The starting design was an 89-residue minibinder modelled against a VapC family toxin from a type II toxin-antitoxin system of Deinococcus.

Target sequence: MIVLDASALLTYFFGEPGADQVEKRLPGSVMHTVNYAEVLSKLAERGLAPKAAEHQLEQAGLSQVIRIDAGTSADALAVARLRPLTRAAGLSLGDRYCLALADRLGVAAATTDRSWGTLDLGIPVEVLR

Starting design: NEELEKLVKQLLKLFKKLEKAKKSGGLNIELAIKFMRQFAEILRKILKVIEEERNEEGSSDEDDDDSSDDSSGSASELVNRLLEKYSNR

A model of the two together, with the target as the first chain:
């Protein structure tokens, strides 16, 4: 089990470098609902209405492959604690939700963003590229 | 326009296969990954068509910025309408 950030899933859908590595991690993966919102938002920027995008992803069997975690109020506290530790690497609010989820589940976070590879958080990180 | 309708029809056909597999209880993780791979391939083609239309039309538009909804009124609106029209809710 691994937690995916938005960049990983988008890399997969857009066929960018790293897509094959992401595909290998898809079975039994988890994504925070905040990161899923980022995926839907990015698809909307490309012209696919958010309701249509969500519907198409569900029809494509997303829930059979990736579990969307609704999150907890404890995630907000973890995200806040991560801010000073991740600021120099430039991680977003959404990136911190991904890391918070990985920590809560006791598993690694996966990303295609190389800047995560410099982090020393006690949370395992896999850079898929 | 005709290319886009063809791609949307391919996508809807894929969804029918997946729904059939779900109802039969034959949808395992390996088959689900195959469906998602096929979905991603079709999606990329659809997005490419949308992007190509924007490049052709948007090459002249640089000042009317808050009308991003207007710039999506051709191919992207057609895709969204086709997906809604063919959705068997």

The binder's second helix supplied most of the interface. Its M36, F39, A40 and L43 gathered around target F13, R44 hydrogen-bonded to the backbone of target Y12 and F13, and R37 formed a salt bridge with target E23. From the first helix, F15 and L18 lay against target A60, while the third helix reached the loop around target G47 and the helix bearing target Q56. All structures and binding effects described here were computed, not measured, and may be mistaken.

## Design 1

L11G/A40E/R44A/S76F was predicted to be strongly deleterious, and no reliable pose emerged. In the starting design, A40 had rested on target F13 and R44 had bonded to the neighboring target backbone. Placing a charge beside that ring while removing those bonds may have undermined the site, although the other two replacements could also have contributed.

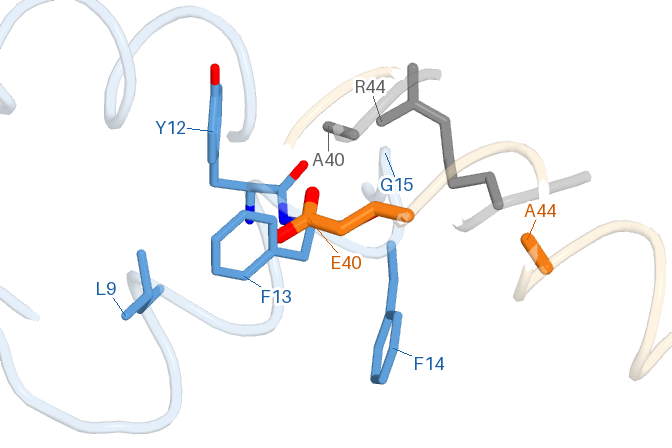
R44A and A40E laid onto the starting pose near target Y12, F13, F14 and G15, with old side chains gray, new ones orange and target residues blue. In every panel, a dashed line is a polar contact in that particular model; only those that persist from model to model count as bonds in the text.

## Design 2

A40W/R54N was computed to be unfavorable. The tryptophan reached beyond target F13 to target L43 and L57, but binder F39 lost its contacts with target F13 and L57, which suggested crowding. N54 also gave up the arginine's hydrogen bond to the backbone of target E45. A new salt bridge from binder E51 to target R46 apparently did not compensate.

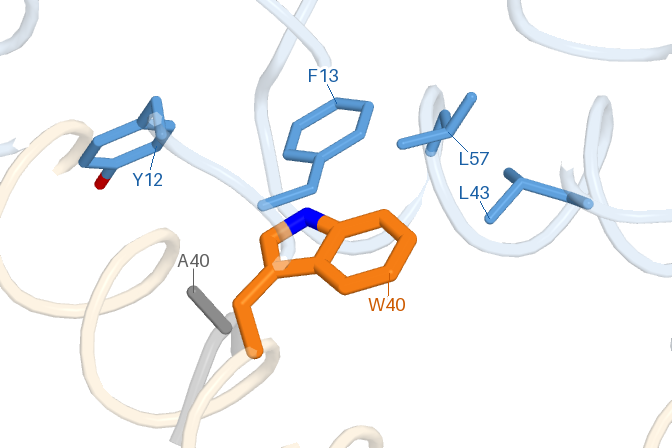
A40W beside target Y12, F13, L43 and L57.

## Design 3

K23E was predicted to be neutral and was not retained. Neither side chain made a lasting contact with the target, which probably explained the tolerance of a charge reversal.

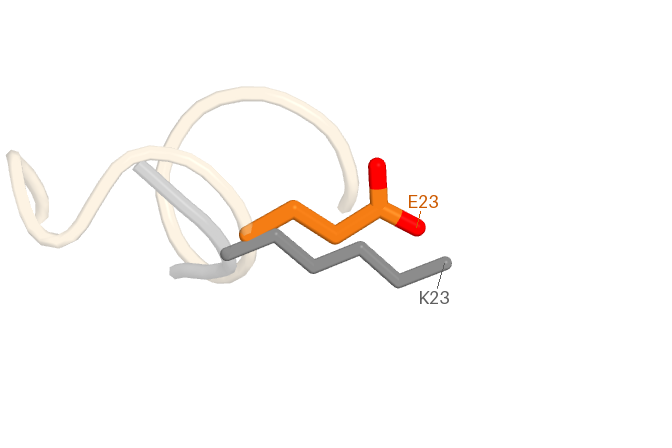
K23E, with no target residue close enough to be drawn.

## Design 4

With L83M/S87Q the modelled interaction got stronger, and this became the running best. The flexible methionine lay against target Q56 as leucine had, and Q87 grazed target Q59 as well as H55. Binder L11 settled onto target Q56, while binder M36 left target V65. These small shifts neither clearly explained the gain nor showed which replacement produced it.

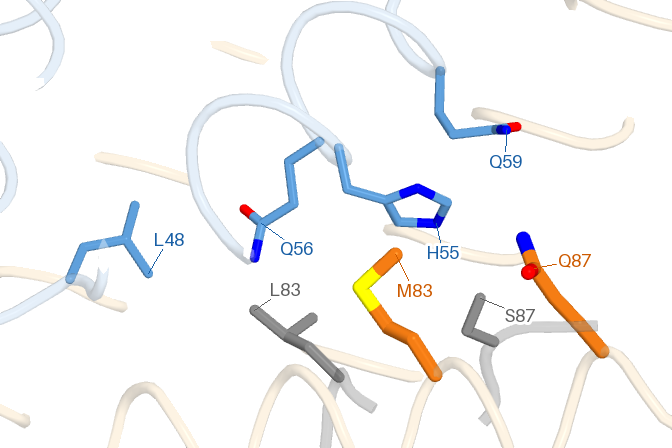
L83M and S87Q near target L48, H55, Q56 and Q59.

## Design 5

I29E was predicted to be harmless, but offered no reason to change the running best. Glutamate kept the contact with target P27 and lost the one with target V65, suggesting that this nonpolar contact mattered little.

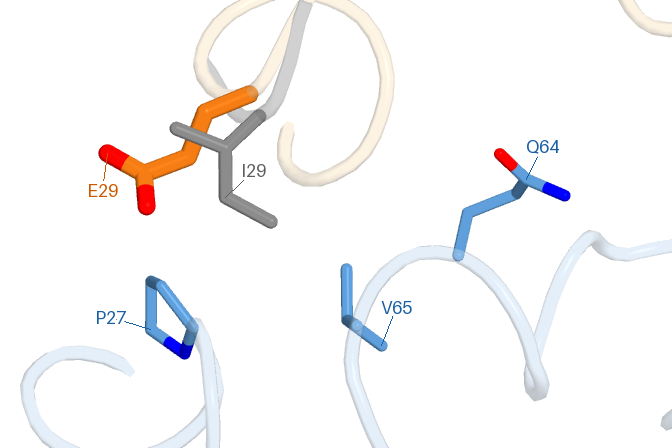
I29E near target P27, Q64 and V65.

## Design 6

N1M/L11Y/M36L/G73E was computed to be highly unfavorable. Binder positions 1 and 73 stayed off the target, Y11 still met target Q56, and L36 added target V65 to the methionine's partners. However, binder F15, I33 and F39 lost contact with target Q56, L26 and F13, respectively. The bulky tyrosine may have disturbed the fit, but its effect was not isolated.

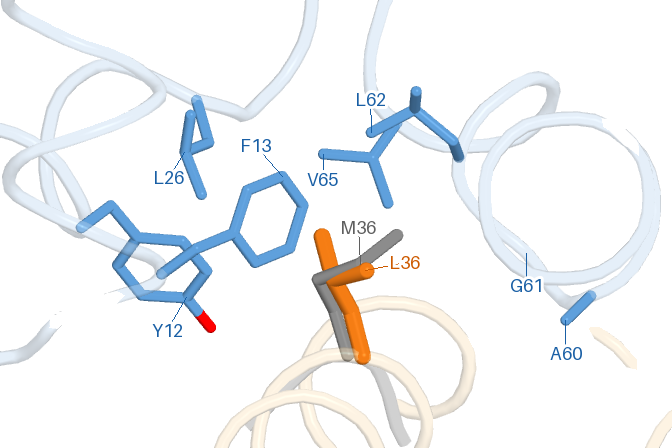
M36L among target Y12, F13, L62 and V65.

## Design 7

The modelled interaction was essentially unchanged by F39Y, and phenylalanine stayed. Tyrosine preserved the packing against target F13, Q56, L57 and A60 and added a hydrogen bond to target Q56. That bond may only have repaid the cost of taking a hydroxyl group out of water.

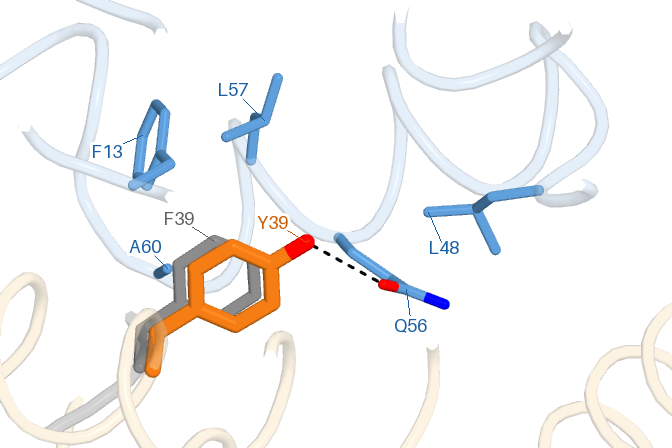
F39Y among target F13, Q56, L57 and A60.

## Design 8

L27E/S76Y was predicted to be very harmful. Glutamate only brushed target Q64, against which leucine had packed. In the running best, S76 hydrogen-bonded to the backbone of target G47 and A49, whereas tyrosine merely leaned on target G47. A small hydroxyl side chain plausibly suited this loop better, though either replacement could have driven the decline.

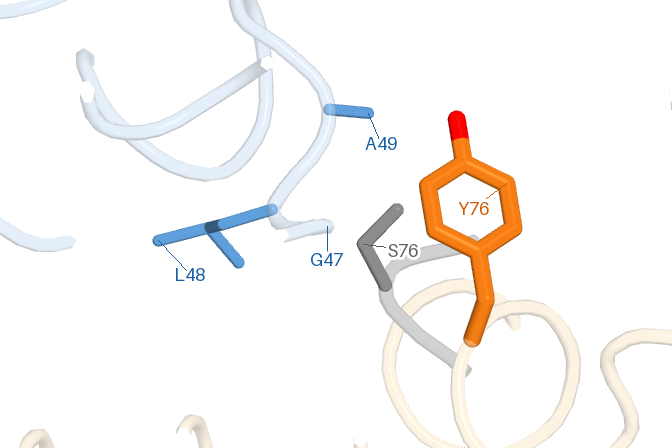
S76Y beside target G47, L48 and A49.

## Design 9

The modelled interaction got weaker with I29E/A32L/F35D/A40M. L32 packed against target Q64 and V65 and M40 reached target Y12, but binder M36 lost target F13 and binder R37 lost its backbone hydrogen bond with target Y12. D35 gave up a faint contact with target A60. Since I29E alone had been neutral, the likelier causes were added bulk or the exchange of a ring for a charge.

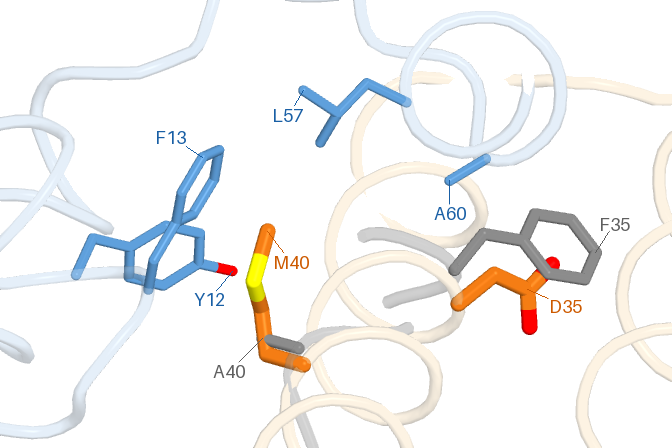
A40M and F35D near target Y12, F13, L57 and A60.

## Design 10

R37K/R44Y/L47M/E51D was predicted to be severely deleterious, leaving the binder without a dependable placement. R37 and R44 had supplied polar links to target Y12, F13 and E23, and L47 had covered target F14. Although each of the other replacements conserved its chemical character, tyrosine could hardly mimic arginine's hydrogen bonding, making R44Y a plausible but unproven cause.

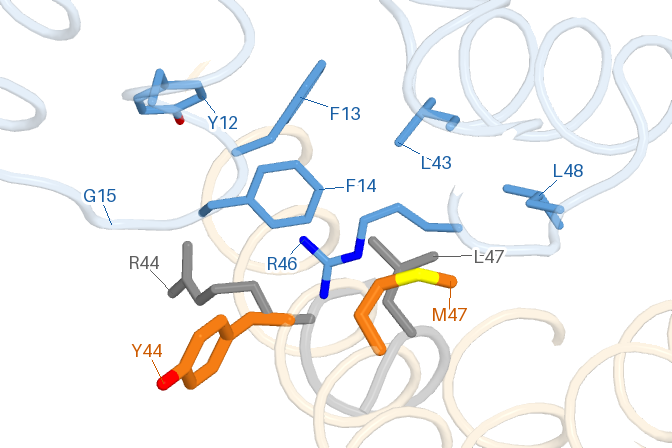
R44Y and L47M near target Y12, F13, F14 and G15.

## Design 11

R37K/F39N/E51R/Q87I made the modelled interaction much weaker. K37 kept the salt bridge with target E23 but not the hydrogen bond with target Y12. N39 bonded to target Q56 yet no longer reached target F13 or L57, probably leaving that nonpolar surface poorly covered. R51 made no steady contact, and I87 lay against target K51 and H55.

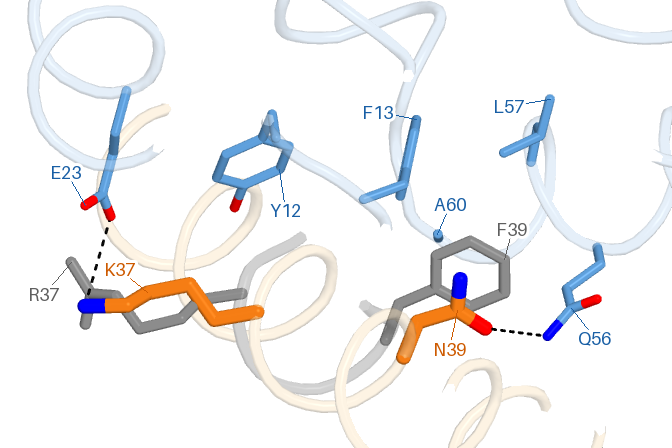
F39N and R37K near target Y12, F13, E23, Q56 and L57.

## Design 12

L27K was computed to be unfavorable. Lysine abandoned the leucine's contact with target Q64, and binder L11 slipped off target Q56. Together with design 8, this suggested that the binder's loop was better served here by a nonpolar side chain than by either charge.

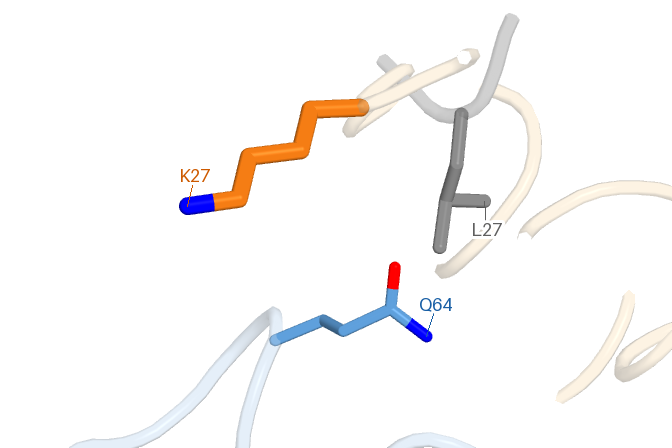
L27K near target Q64.

## Design 13

F15W/L47A/I50F/E51A was predicted to be markedly harmful, and the complex could not be modelled with confidence. F15 had fitted against target Q56, Q59 and A60, L47 against target F14, and I50 against target G47. Enlarging two of these side chains while shortening the other may have spoiled the match between the surfaces.

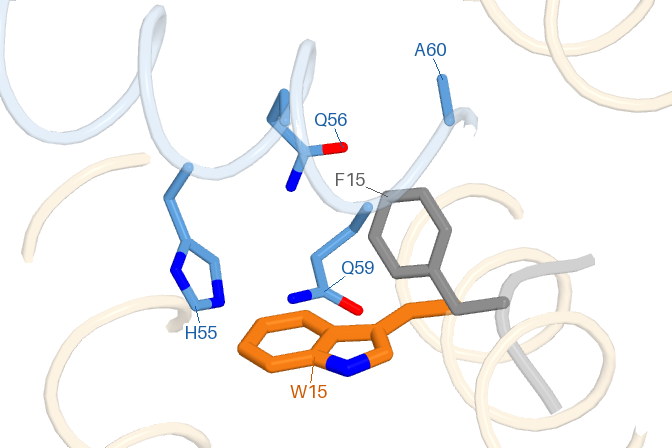
F15W beside target H55, Q56, Q59 and A60.

## Design 14

L18R was predicted to be beneficial and was carried into the running best. Arginine kept the packing against target A60 and G61 and added a hydrogen bond to target Q64. That glutamine also gained a backbone hydrogen bond from binder L27 and a contact with binder A32. The long side chain seemed to suit this site by providing a nonpolar stem for packing and a polar tip for bonding.

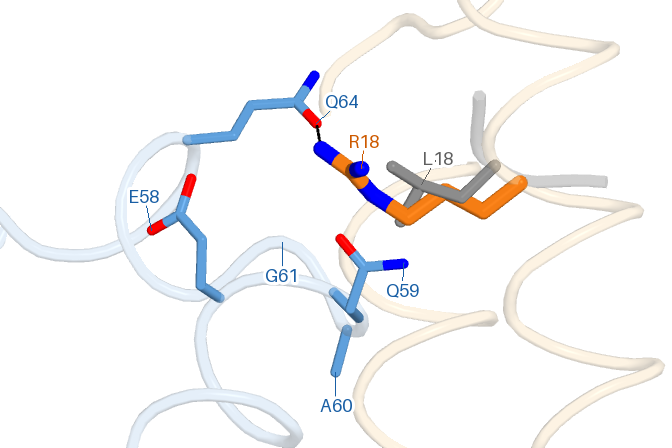
L18R near target A60, G61 and Q64.

## Design 15

For F15V/A40R, the computed effect was unfavorable. Valine retained target Q59 but fell short of target Q56 and A60. R40 bonded to the backbone of target Y12, while binder R44 traded its bonds to target Y12 and F13 for one to target F14. The new arginine may have displaced the existing one, though the missing ring was an equally possible cause.

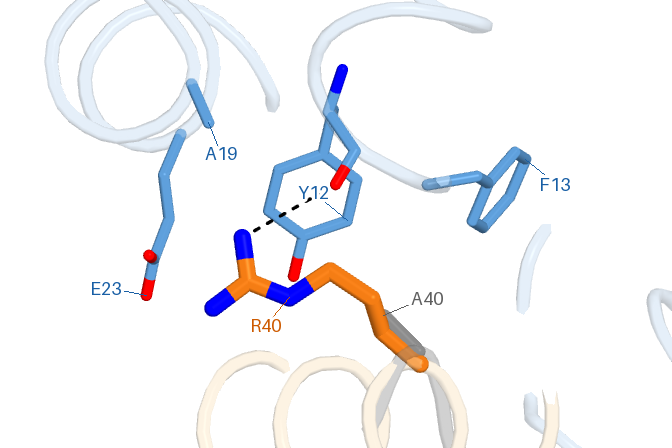
A40R near target Y12, F13 and E23.

## Design 16

I29K/A32I/I33Y/R37W weakened the modelled interaction. W37 spread over target Y12, E23, L26 and P27 but could not preserve the salt bridge. Y33 lost target E23 and L26, and K29 left target P27. I32 stayed on target Q64, whereas binder L27 lost its hold there. The broad aromatic contact apparently did not offset these losses.

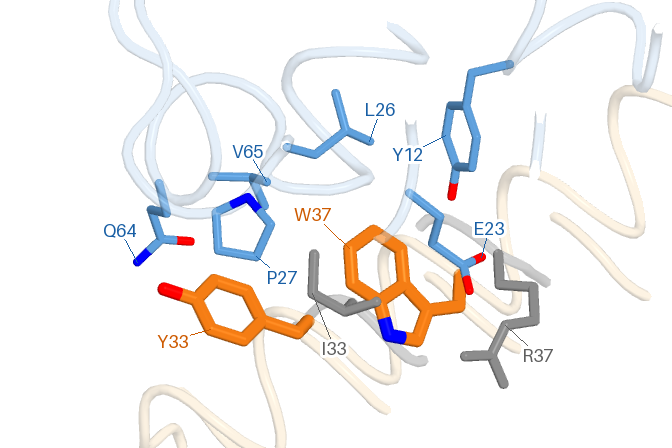
I33Y and R37W near target Y12, E23, L26, P27 and V65.

## Design 17

L11Q was predicted to be neutral, so the running best stood. Glutamine exchanged the leucine's packing against target Q56 for a hydrogen bond to it, and the two kinds of contact appeared to be of similar value.

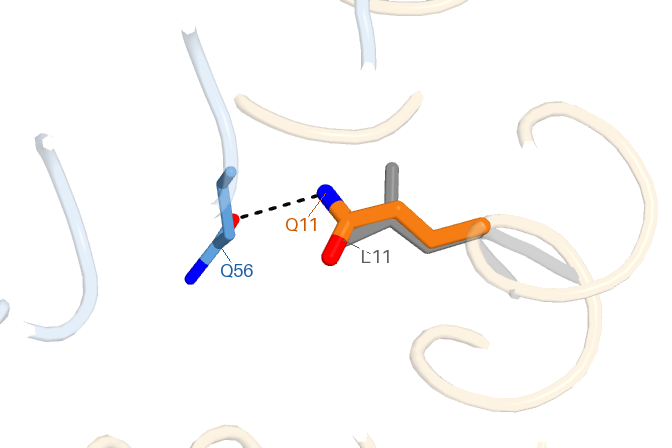
L11Q beside target Q56.

## Design 18

R18L/L27E/F39I/R44H was computed to be strongly unfavorable and gave no trustworthy pose. It reversed the helpful replacement of design 14, put a charge at binder position 27, removed the ring against target F13, and shortened the side chain that bonded to the backbone of target Y12 and F13. Any of these could have contributed.

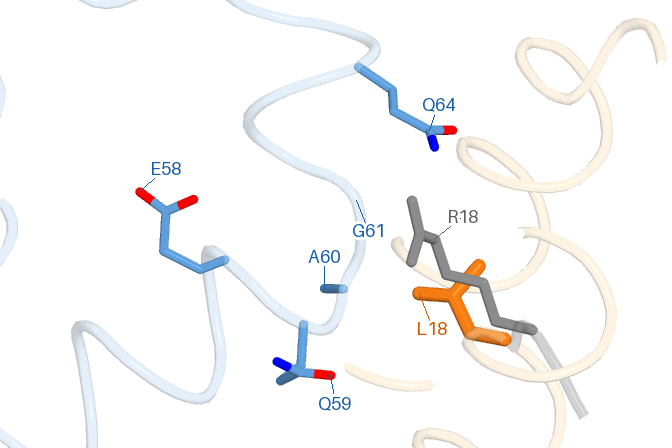
R18L near target A60, G61 and Q64.

## Design 19

L11Q/M36L/L82R/Y86M was predicted to be helpful and became the running best. Q11 both bonded to and packed against target Q56. L36 kept target Y12, F13 and L62 and exchanged target A60 and G61 for V65, while binder positions 82 and 86 remained off the target. The contacts did not identify the source of the gain, since L11Q alone had been neutral and M36L had also been part of the much poorer design 6.

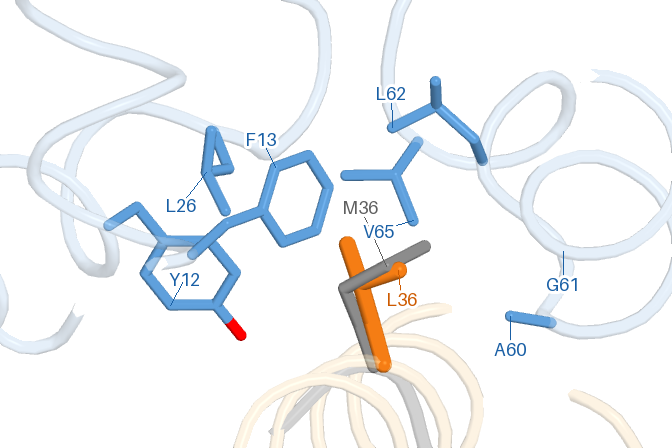
M36L among target Y12, F13, A60, G61, L62 and V65.

## The resulting interface

Design 19 was the best overall, carrying L11Q/L18R/M36L/L82R/L83M/Y86M/S87Q. Its interface was modelled with confidence, and its predicted interaction was far stronger than that of the starting design.

Final design: NEELEKLVKQQLKLFKKREKAKKSGGLNIELAIKFLRQFAEILRKILKVIEEERNEEGSSDEDDDDSSDDSSGSASELVNRRMEKMQNR

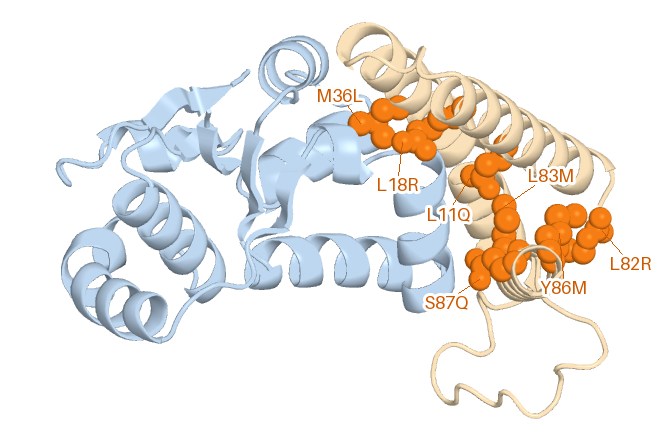
The whole final complex, with the target pale blue, the binder pale orange and the side chains that differ from the start as orange spheres.

The predictions favored a nonpolar center over target Y12, F13 and F14, built from leucine or methionine at binder position 36, an aromatic ring at 39, alanine at 40, and leucines at 43 and 47. Around it they favored polar side chains with definite partners: binder R44 for the target backbone, R37 for target E23, and a serine at 76 for the loop around target G47. These preferences were inferred largely from combined replacements.

The most direct evidence concerned target Q64, where the predictions favored arginine at binder position 18 and leucine at 27. Along target H55 to A60, they supported binder F15 and the pair M83 and Q87, with leucine or glutamine acceptable at 11. Extra hydrogen bonds to target Q56 brought no predicted gain by themselves. The changes to avoid, on these predictions, were enlarging binder position 40, replacing R44, removing the rings at 15 or 39, and placing a charge at 27.